# A minibinder against Brassica napus BnaC04g22280D

Target, the BnaC04g22280D protein or one domain of it: MHANNIMLMSKIDNEEAAANVDEIMEKTDAVLLARGSPGVDQKKMIDKASALGIPIVTAIQILVGQTTDDDLTNAVLDCTTDCVMLLLT

Starting binder, 71 residues: SEEEAEDVQLKVAKNLKKRGVKRRITLLAMYKDDDDDDGDWKIAPPITYDNGNVTVIEAIWPVVDSDDDSQ

Backbone model:
Amino acid sequence: MHANNIMLMSKIDNEEAAANVDEIMEKTDAVLLARGSPGVDQKKMIDKASALGIPIVTAIQILVGQTTDDDLTNAVLDCTTDCVMLLLT
Amino acid sequence: SEEEAEDVQLKVAKNLKKRGVKRRITLLAMYKDDDDDDGDWKIAPPITYDNGNVTVIEAIWPVVDSDDDSQ
């Protein structure tokens, strides 16, 4: 039974969060990276999370009815993480 | 809706297989009900694409819809 496991996911989407990443990764179960976050070096964040054994997730916003299958698949492949979150809006 | 989220996940996985993608990719589709824009994000059962194979991960992913014990 796994009903009581709560995943704490911390979003790193700005320079301040990136500057505090070591503290954030100590206290979180997973890290979420938003694509196109200015001032955030995503490769550096991916490398840090991987070294700590923390799952890293890249989020993609989906505009239902507007995003084509090819655009979506390309966006997923552009994420270098093994886990991609699709936010249906 | 959960059905739209599941459909999106499967469409992506189908396209990954069609392109011959060899990466292992886990897809987490999140949605809100249409009439509840201020509501919480909900998650559809995640899937894993692995070298042409798609596995539905049972809903063992913790979501913040339980009491937040802050642990």

The binder's first helix lies against the target helix spanning Asp69 to Leu77, which is acidic at one end and mostly hydrophobic at the other. The binder's first strand pairs through backbone hydrogen bonds with target Asp82 to Leu88, and its fourth strand touches target Ile6 and Met7.

Every structure and effect here is computed, and none rests on a binding measurement. Each candidate is built on and compared with the baseline, the best design so far. Substitutions are always in the binder, and the residues they contact are the target's.

## The first helix and first strand

The first candidate combines E4F and N15K in the helix. Glu4 only grazes Val64 and Leu88, while Asn15 hydrogen-bonds to Thr73. The pair is predicted to be neutral and is not kept. Phe4 rests against Val64 and Leu88, and Lys15 trades the hydrogen bond for a salt bridge to Asp70. Such exposed charge pairs often gain little over contact with water.

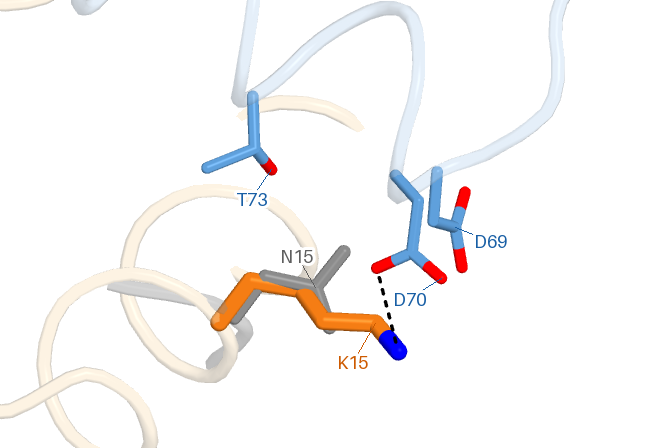
N15K beside target Asp69, Asp70 and Thr73, with the old side chain gray, the new one orange and target residues blue. In every panel, a dashed line is a polar contact in that particular model; the discussion ignores those that don't recur across predictions.

Next come I25V and W41F, at a strand residue touching Val76 and a loop residue covering Leu87 and Leu88. Predicted affinity holds level, and the baseline stands. Both smaller side chains lose packing, suggesting that these contacts contribute little.

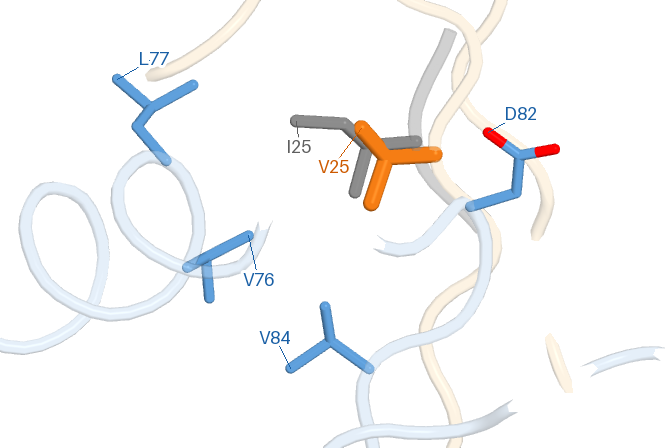
I25V with target Val76, Leu77, Asp82 and Val84.

K11N, I25W and L28R replace residues that lie against Asp69, Val76 and Met85, respectively. This set is predicted to weaken binding and is dropped. Trp25 reaches Leu77, but Asn11 slips away from Asp69, and Arg28 keeps its backbone bonds while losing Met85. A charge on this hydrophobic surface is a plausible cost.

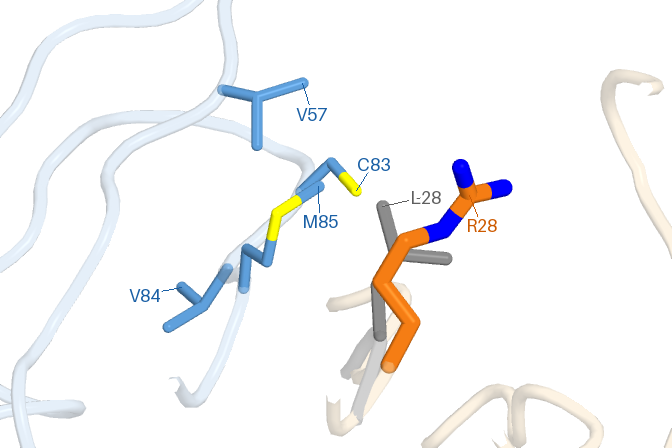
L28R with target Val57, Cys83, Val84 and Met85.

Another candidate carries N15E, L28M and P62R. The original residues touch Thr73, Met85, and Ile6 and Met7, respectively. Predicted affinity rises, and all three enter the baseline. Flexible Met28 extends to Met9 and Val57. Arg62 forms backbone hydrogen bonds with Met7 and Met9, probably helped by having the amide hydrogen that proline lacks. Either gain could outweigh placing Glu15 near the like-charged Asp70.

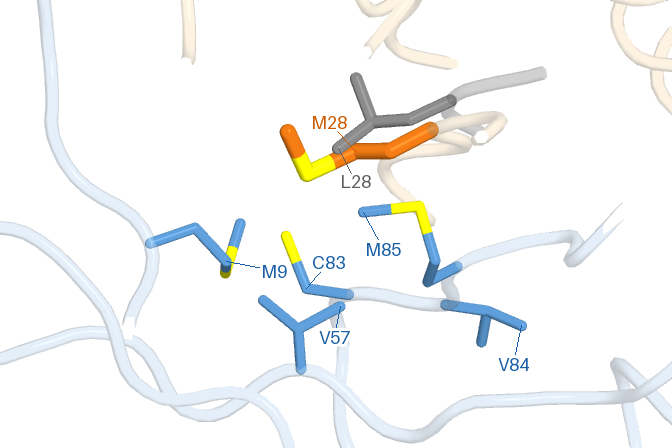
L28M with target Met9, Val57, Cys83, Val84 and Met85.

## The loops and the paired strand

K32P and D69L alter binder loop residues with no lasting target contact. They are predicted to be neutral and are left out. Pro32 skims Leu88 and Leu69 meets Ile24, contacts that may be too peripheral to matter.

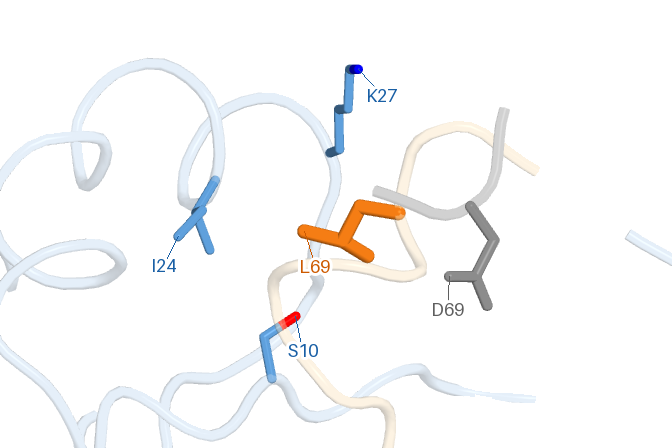
D69L with target Ser10, Ile24 and Lys27, the old binder laid onto the new pose.

K11R and M30G change the lysine beside Asp69 and a methionine that contacts Met85 and Leu87. With no change in predicted affinity, neither is adopted. Arg11 adds a salt bridge to Asp69, while Gly30 retains only the backbone bonds to Leu86 and Leu88. The methionine side chain may be dispensable, or the two effects may cancel.

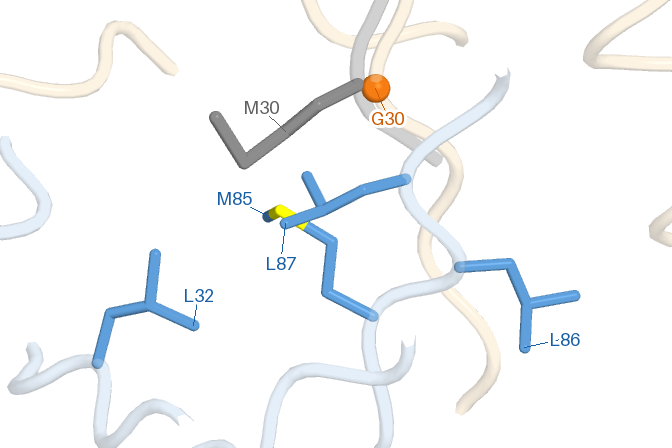
M30G with target Leu32, Met85, Leu86 and Leu87.

In the next candidate, S1G changes the free N-terminus, and I60R replaces a residue that touches Ile6 and bonds to the Met7 backbone. Together they are predicted to strengthen binding and become part of the baseline. Arg60 keeps the backbone bond but loses Ile6. Elsewhere, binder Glu4 gains Leu88 and binder Met28 gains Cys83. The local contacts do not explain the improvement.

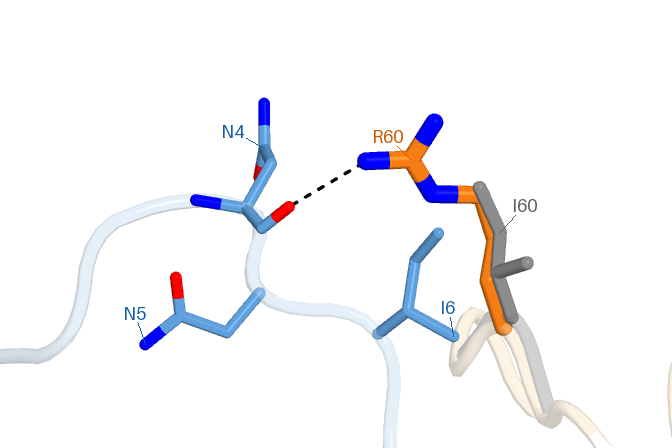
I60R with target Asn4, Asn5 and Ile6.

M30V is paired with D65E. Met30 currently touches Leu32, Met85 and Leu87, and Asp65 forms a salt bridge with Lys11. Predicted affinity falls, so the baseline stays. Val30 loses Leu32, Glu65 loses the bridge, and packing on Cys83 and Met85 thins elsewhere. Since glycine is tolerated at position 30, the branched shape of valine or the lost bridge is a likelier cause than reduced size.

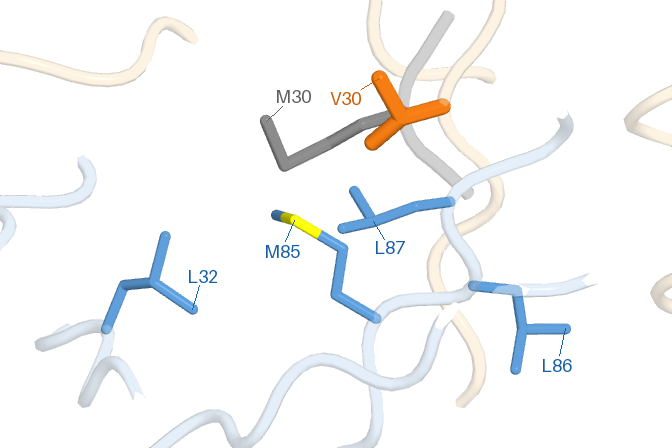
M30V with target Leu32, Met85, Leu86 and Leu87.

## The face of the target helix

V12F and I25V replace residues resting on Leu72 and Val76, respectively. The candidate is predicted to be strongly deleterious and is discarded. Phe12 contacts Leu72, Thr73 and Val76, while neighboring binder residues shift, Lys11 leaving Asp69 and Glu15 leaving Thr73. I25V has already appeared in a neutral candidate, so the likely problem is a ring too bulky to fit between the helices.

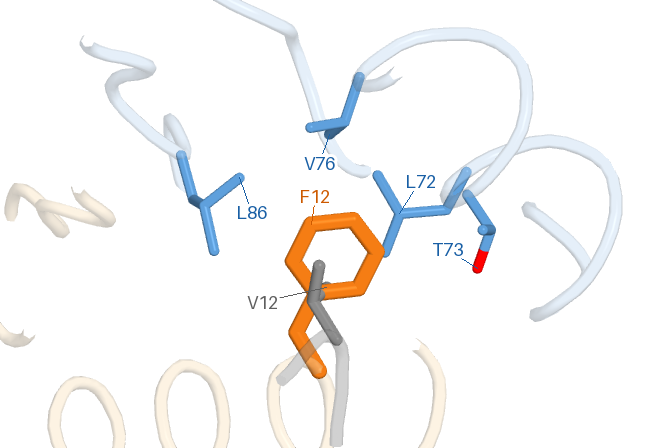
V12F with target Leu72, Thr73, Val76 and Leu86.

K11N returns alongside D67N. Binder Lys11 lies against Asp69, and Asp67 has no stable partner. The predicted effect is neutral, and neither is retained. Asn11 still touches Asp69 and Asn67 stays free, so position 11 does not appear to need a charge.

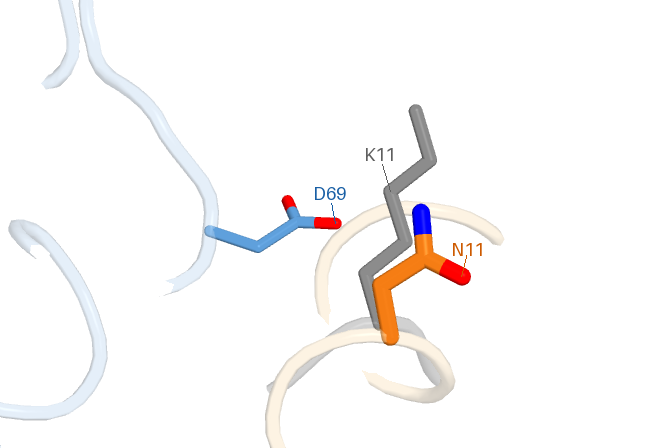
K11N with target Asp69.

R19Q comes with D67K at that same free loop position. Arg19 forms a salt bridge with Asp70, hydrogen-bonds to Asn74 and leans on Thr73. Predicted affinity is essentially unchanged, as is the baseline. Gln19 gives up this network and Lys67 just brushes Asn14. The arginine's polar contacts seem to be worth less than they look.

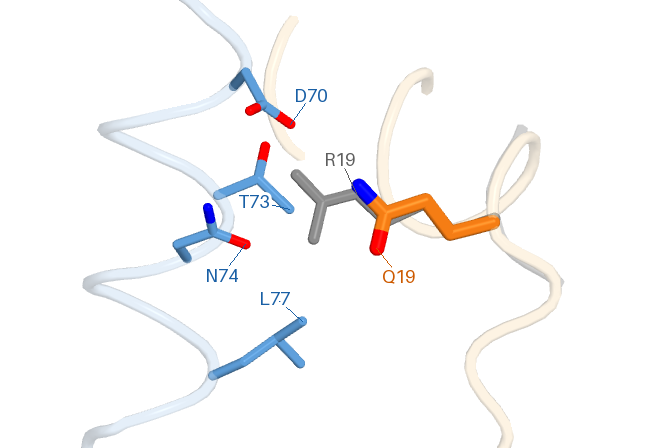
R19Q with target Asp70, Thr73, Asn74 and Leu77.

## The fourth strand and the helix edge

A59Q and S66P flank the fourth strand, where Ala59 has no steady partner and Ser66 touches Ala17. The pair is predicted to be beneficial and joins the baseline. Gln59 hydrogen-bonds to the Asn5 backbone and lies against Met7. Pro66 settles on Lys11 and Ile24, and binder Asp67 gains a hydrogen bond to Asn14, although binder Asp65 loses its salt bridge. Anchoring both ends of the strand may explain the gain.

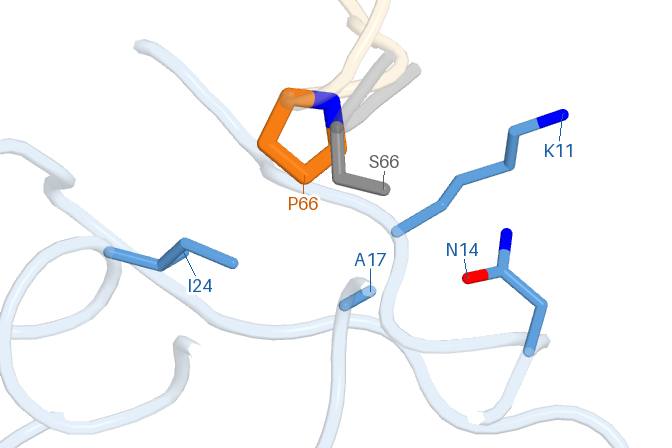
S66P with target Lys11, Asn14, Ala17 and Ile24.

The following candidate combines E15Q, Q59A and R62Q. Glu15 touches Thr73 near Asp70, Gln59 holds Asn5 and Met7, and Arg62 now leans on Leu8. It is predicted to weaken binding and is set aside. Gln15 removes a charge repulsion, but Ala59 loses the Asn5 bond and Gln62 loses Leu8. Those losses probably outweigh any relief.

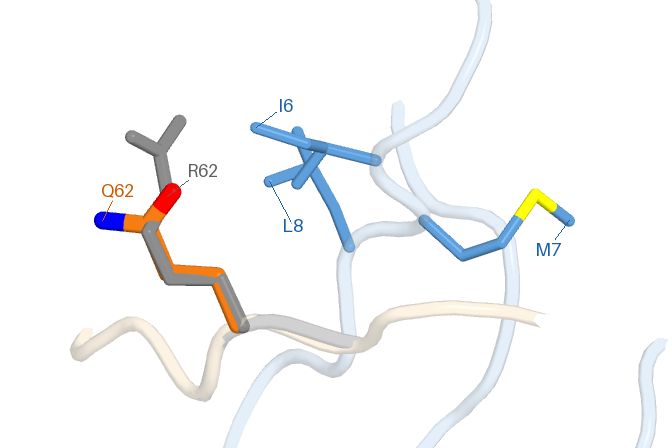
R62Q with target Ile6, Met7 and Leu8.

E15F, R24I and A29F change the glutamate on Thr73 and two lightly engaged residues, Arg24 near Asp82 and Ala29 near Met85, Leu86 and Leu88. Predicted affinity drops, and none is kept. Phe15 touches Asp69 and Thr73, Ile24 adds nothing, and Phe29 presses on Leu86 and Leu88. Binder Met30 loses its backbone bond to Leu88, suggesting that the ring at position 29 pries the strands apart.

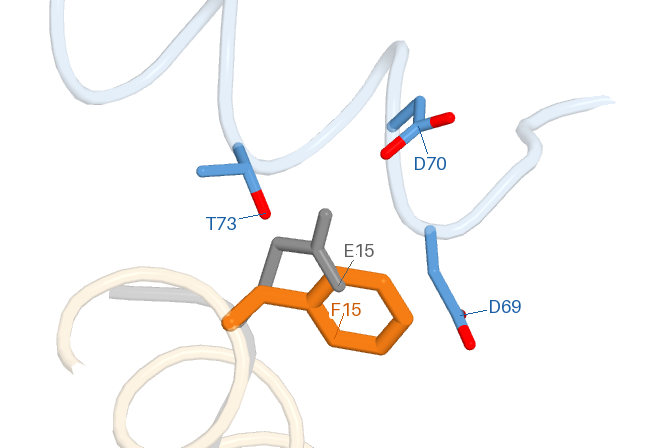
E15F with target Asp69, Asp70 and Thr73.

Q59G and R62K revisit the residues contacting Asn5, Met7 and Leu8. They are predicted to be deleterious, leaving the baseline in place. Gly59 loses contact, and Lys62 keeps its backbone bonds but not Leu8. Preserving the positive charge apparently cannot make up for these losses, though the two effects remain unseparated.

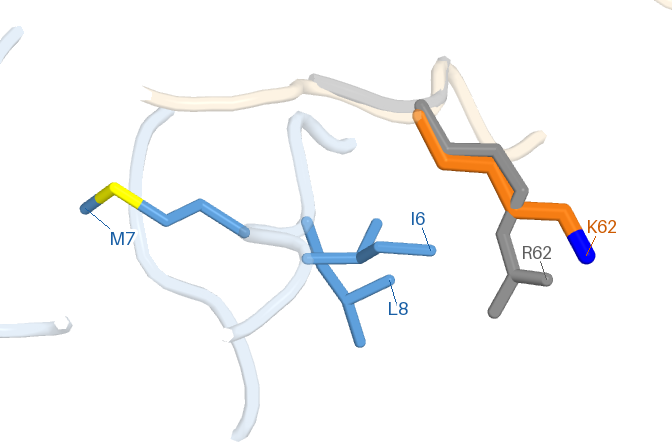
R62K with target Ile6, Met7 and Leu8.

R60I and W61Y replace an arginine bonded to the Met7 backbone and a tryptophan spanning Met7, Leu8, Met9, Asp29 and Ala30. Predicted affinity falls, and both are rejected. Ile60 regains Ile6, but Tyr61 reaches only the two methionines. The smaller ring may underfill the site, and undoing the earlier I60R may also contribute.

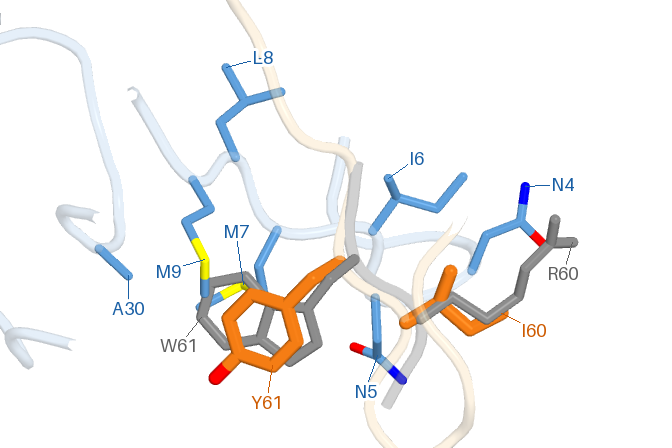
W61Y and R60I with target Asn4, Asn5, Ile6, Met7, Leu8, Met9 and Ala30.

## Where the helix meets the first strand

R19N, L27I and D65E alter the arginine at Asp70 and Asn74, a leucine on Val76, and an aspartate beside Lys11. The combination is predicted to weaken binding and is not adopted. Asn19 scarcely reaches Thr73, Ile27 shifts to Val84 and Leu86, and Glu65 forms a salt bridge with Lys11. Given the tolerance for glutamine at position 19, altered packing at position 27 is a reasonable suspect. However, D65E has now appeared in two candidates with lower predicted affinity.

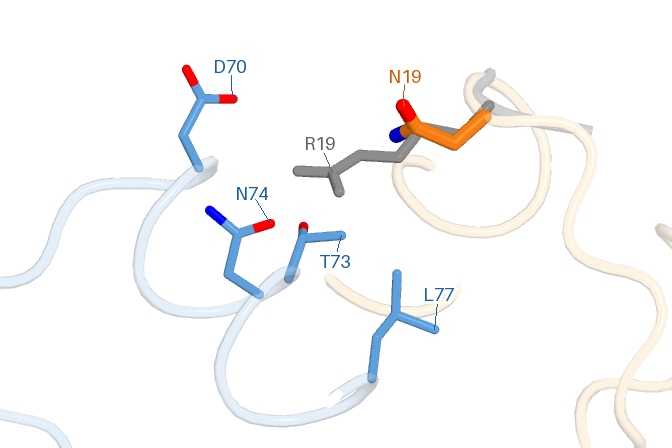
R19N with target Asp70, Thr73, Asn74 and Leu77.

V8M and A29F enlarge two residues that lightly touch Leu86 and Leu88, with Val8 also near Ile62 and Leu72. Predicted affinity falls sharply, and the baseline stands. Met8 merely grazes Leu72. Phe29 again presses on Leu86 and Leu88, and again binder Met30 loses its bond to Leu88. The recurrence suggests crowding at position 29, perhaps compounded by Met8.

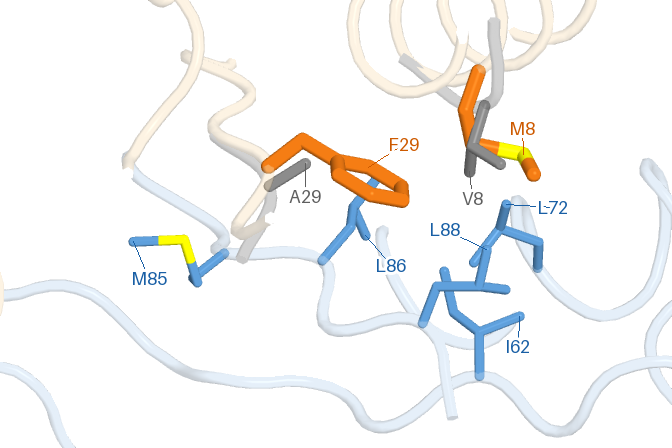
A29F and V8M with target Ile62, Leu72, Met85, Leu86 and Leu88.

## The resulting interface

The best design carries S1G, N15E, L28M, A59Q, I60R, P62R and S66P. It is predicted to bind far more strongly than the start, with a confidently modelled interface.

Final binder: GEEEAEDVQLKVAKELKKRGVKRRITLMAMYKDDDDDDGDWKIAPPITYDNGNVTVIEQRWRVVDPDDDSQ

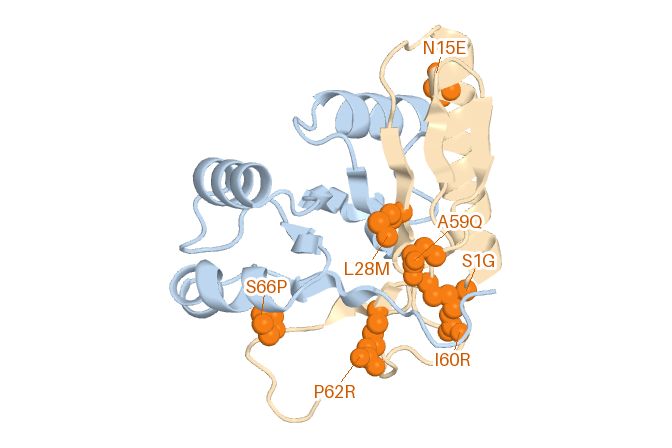
The final complex, with the target pale blue, the binder pale orange and side chains that differ from the start as orange spheres.

The predictions favor two runs of backbone pairing: binder positions 26, 28 and 30 with target Asp82 to Leu88, and binder positions 60, 62 and 64 with target Met7 to Lys11. Around these, they favor flexible, hydrophobic methionine at 28, broad tryptophan at 61, arginine at 60 and 62, a hydrogen-bonding glutamine at 59 and proline at 66. These preferences all come from combined substitutions.

On the target helix, the predictions favor compact valine at binder position 12, with Leu16 and Leu27 retained against the hydrophobic face. Added salt bridges to target Asp69 or Asp70 bring no clear predicted gain. The main things to avoid are aromatic bulk at binder positions 12 and 29, probably a charge at 28, and anything that disturbs the strand pairing.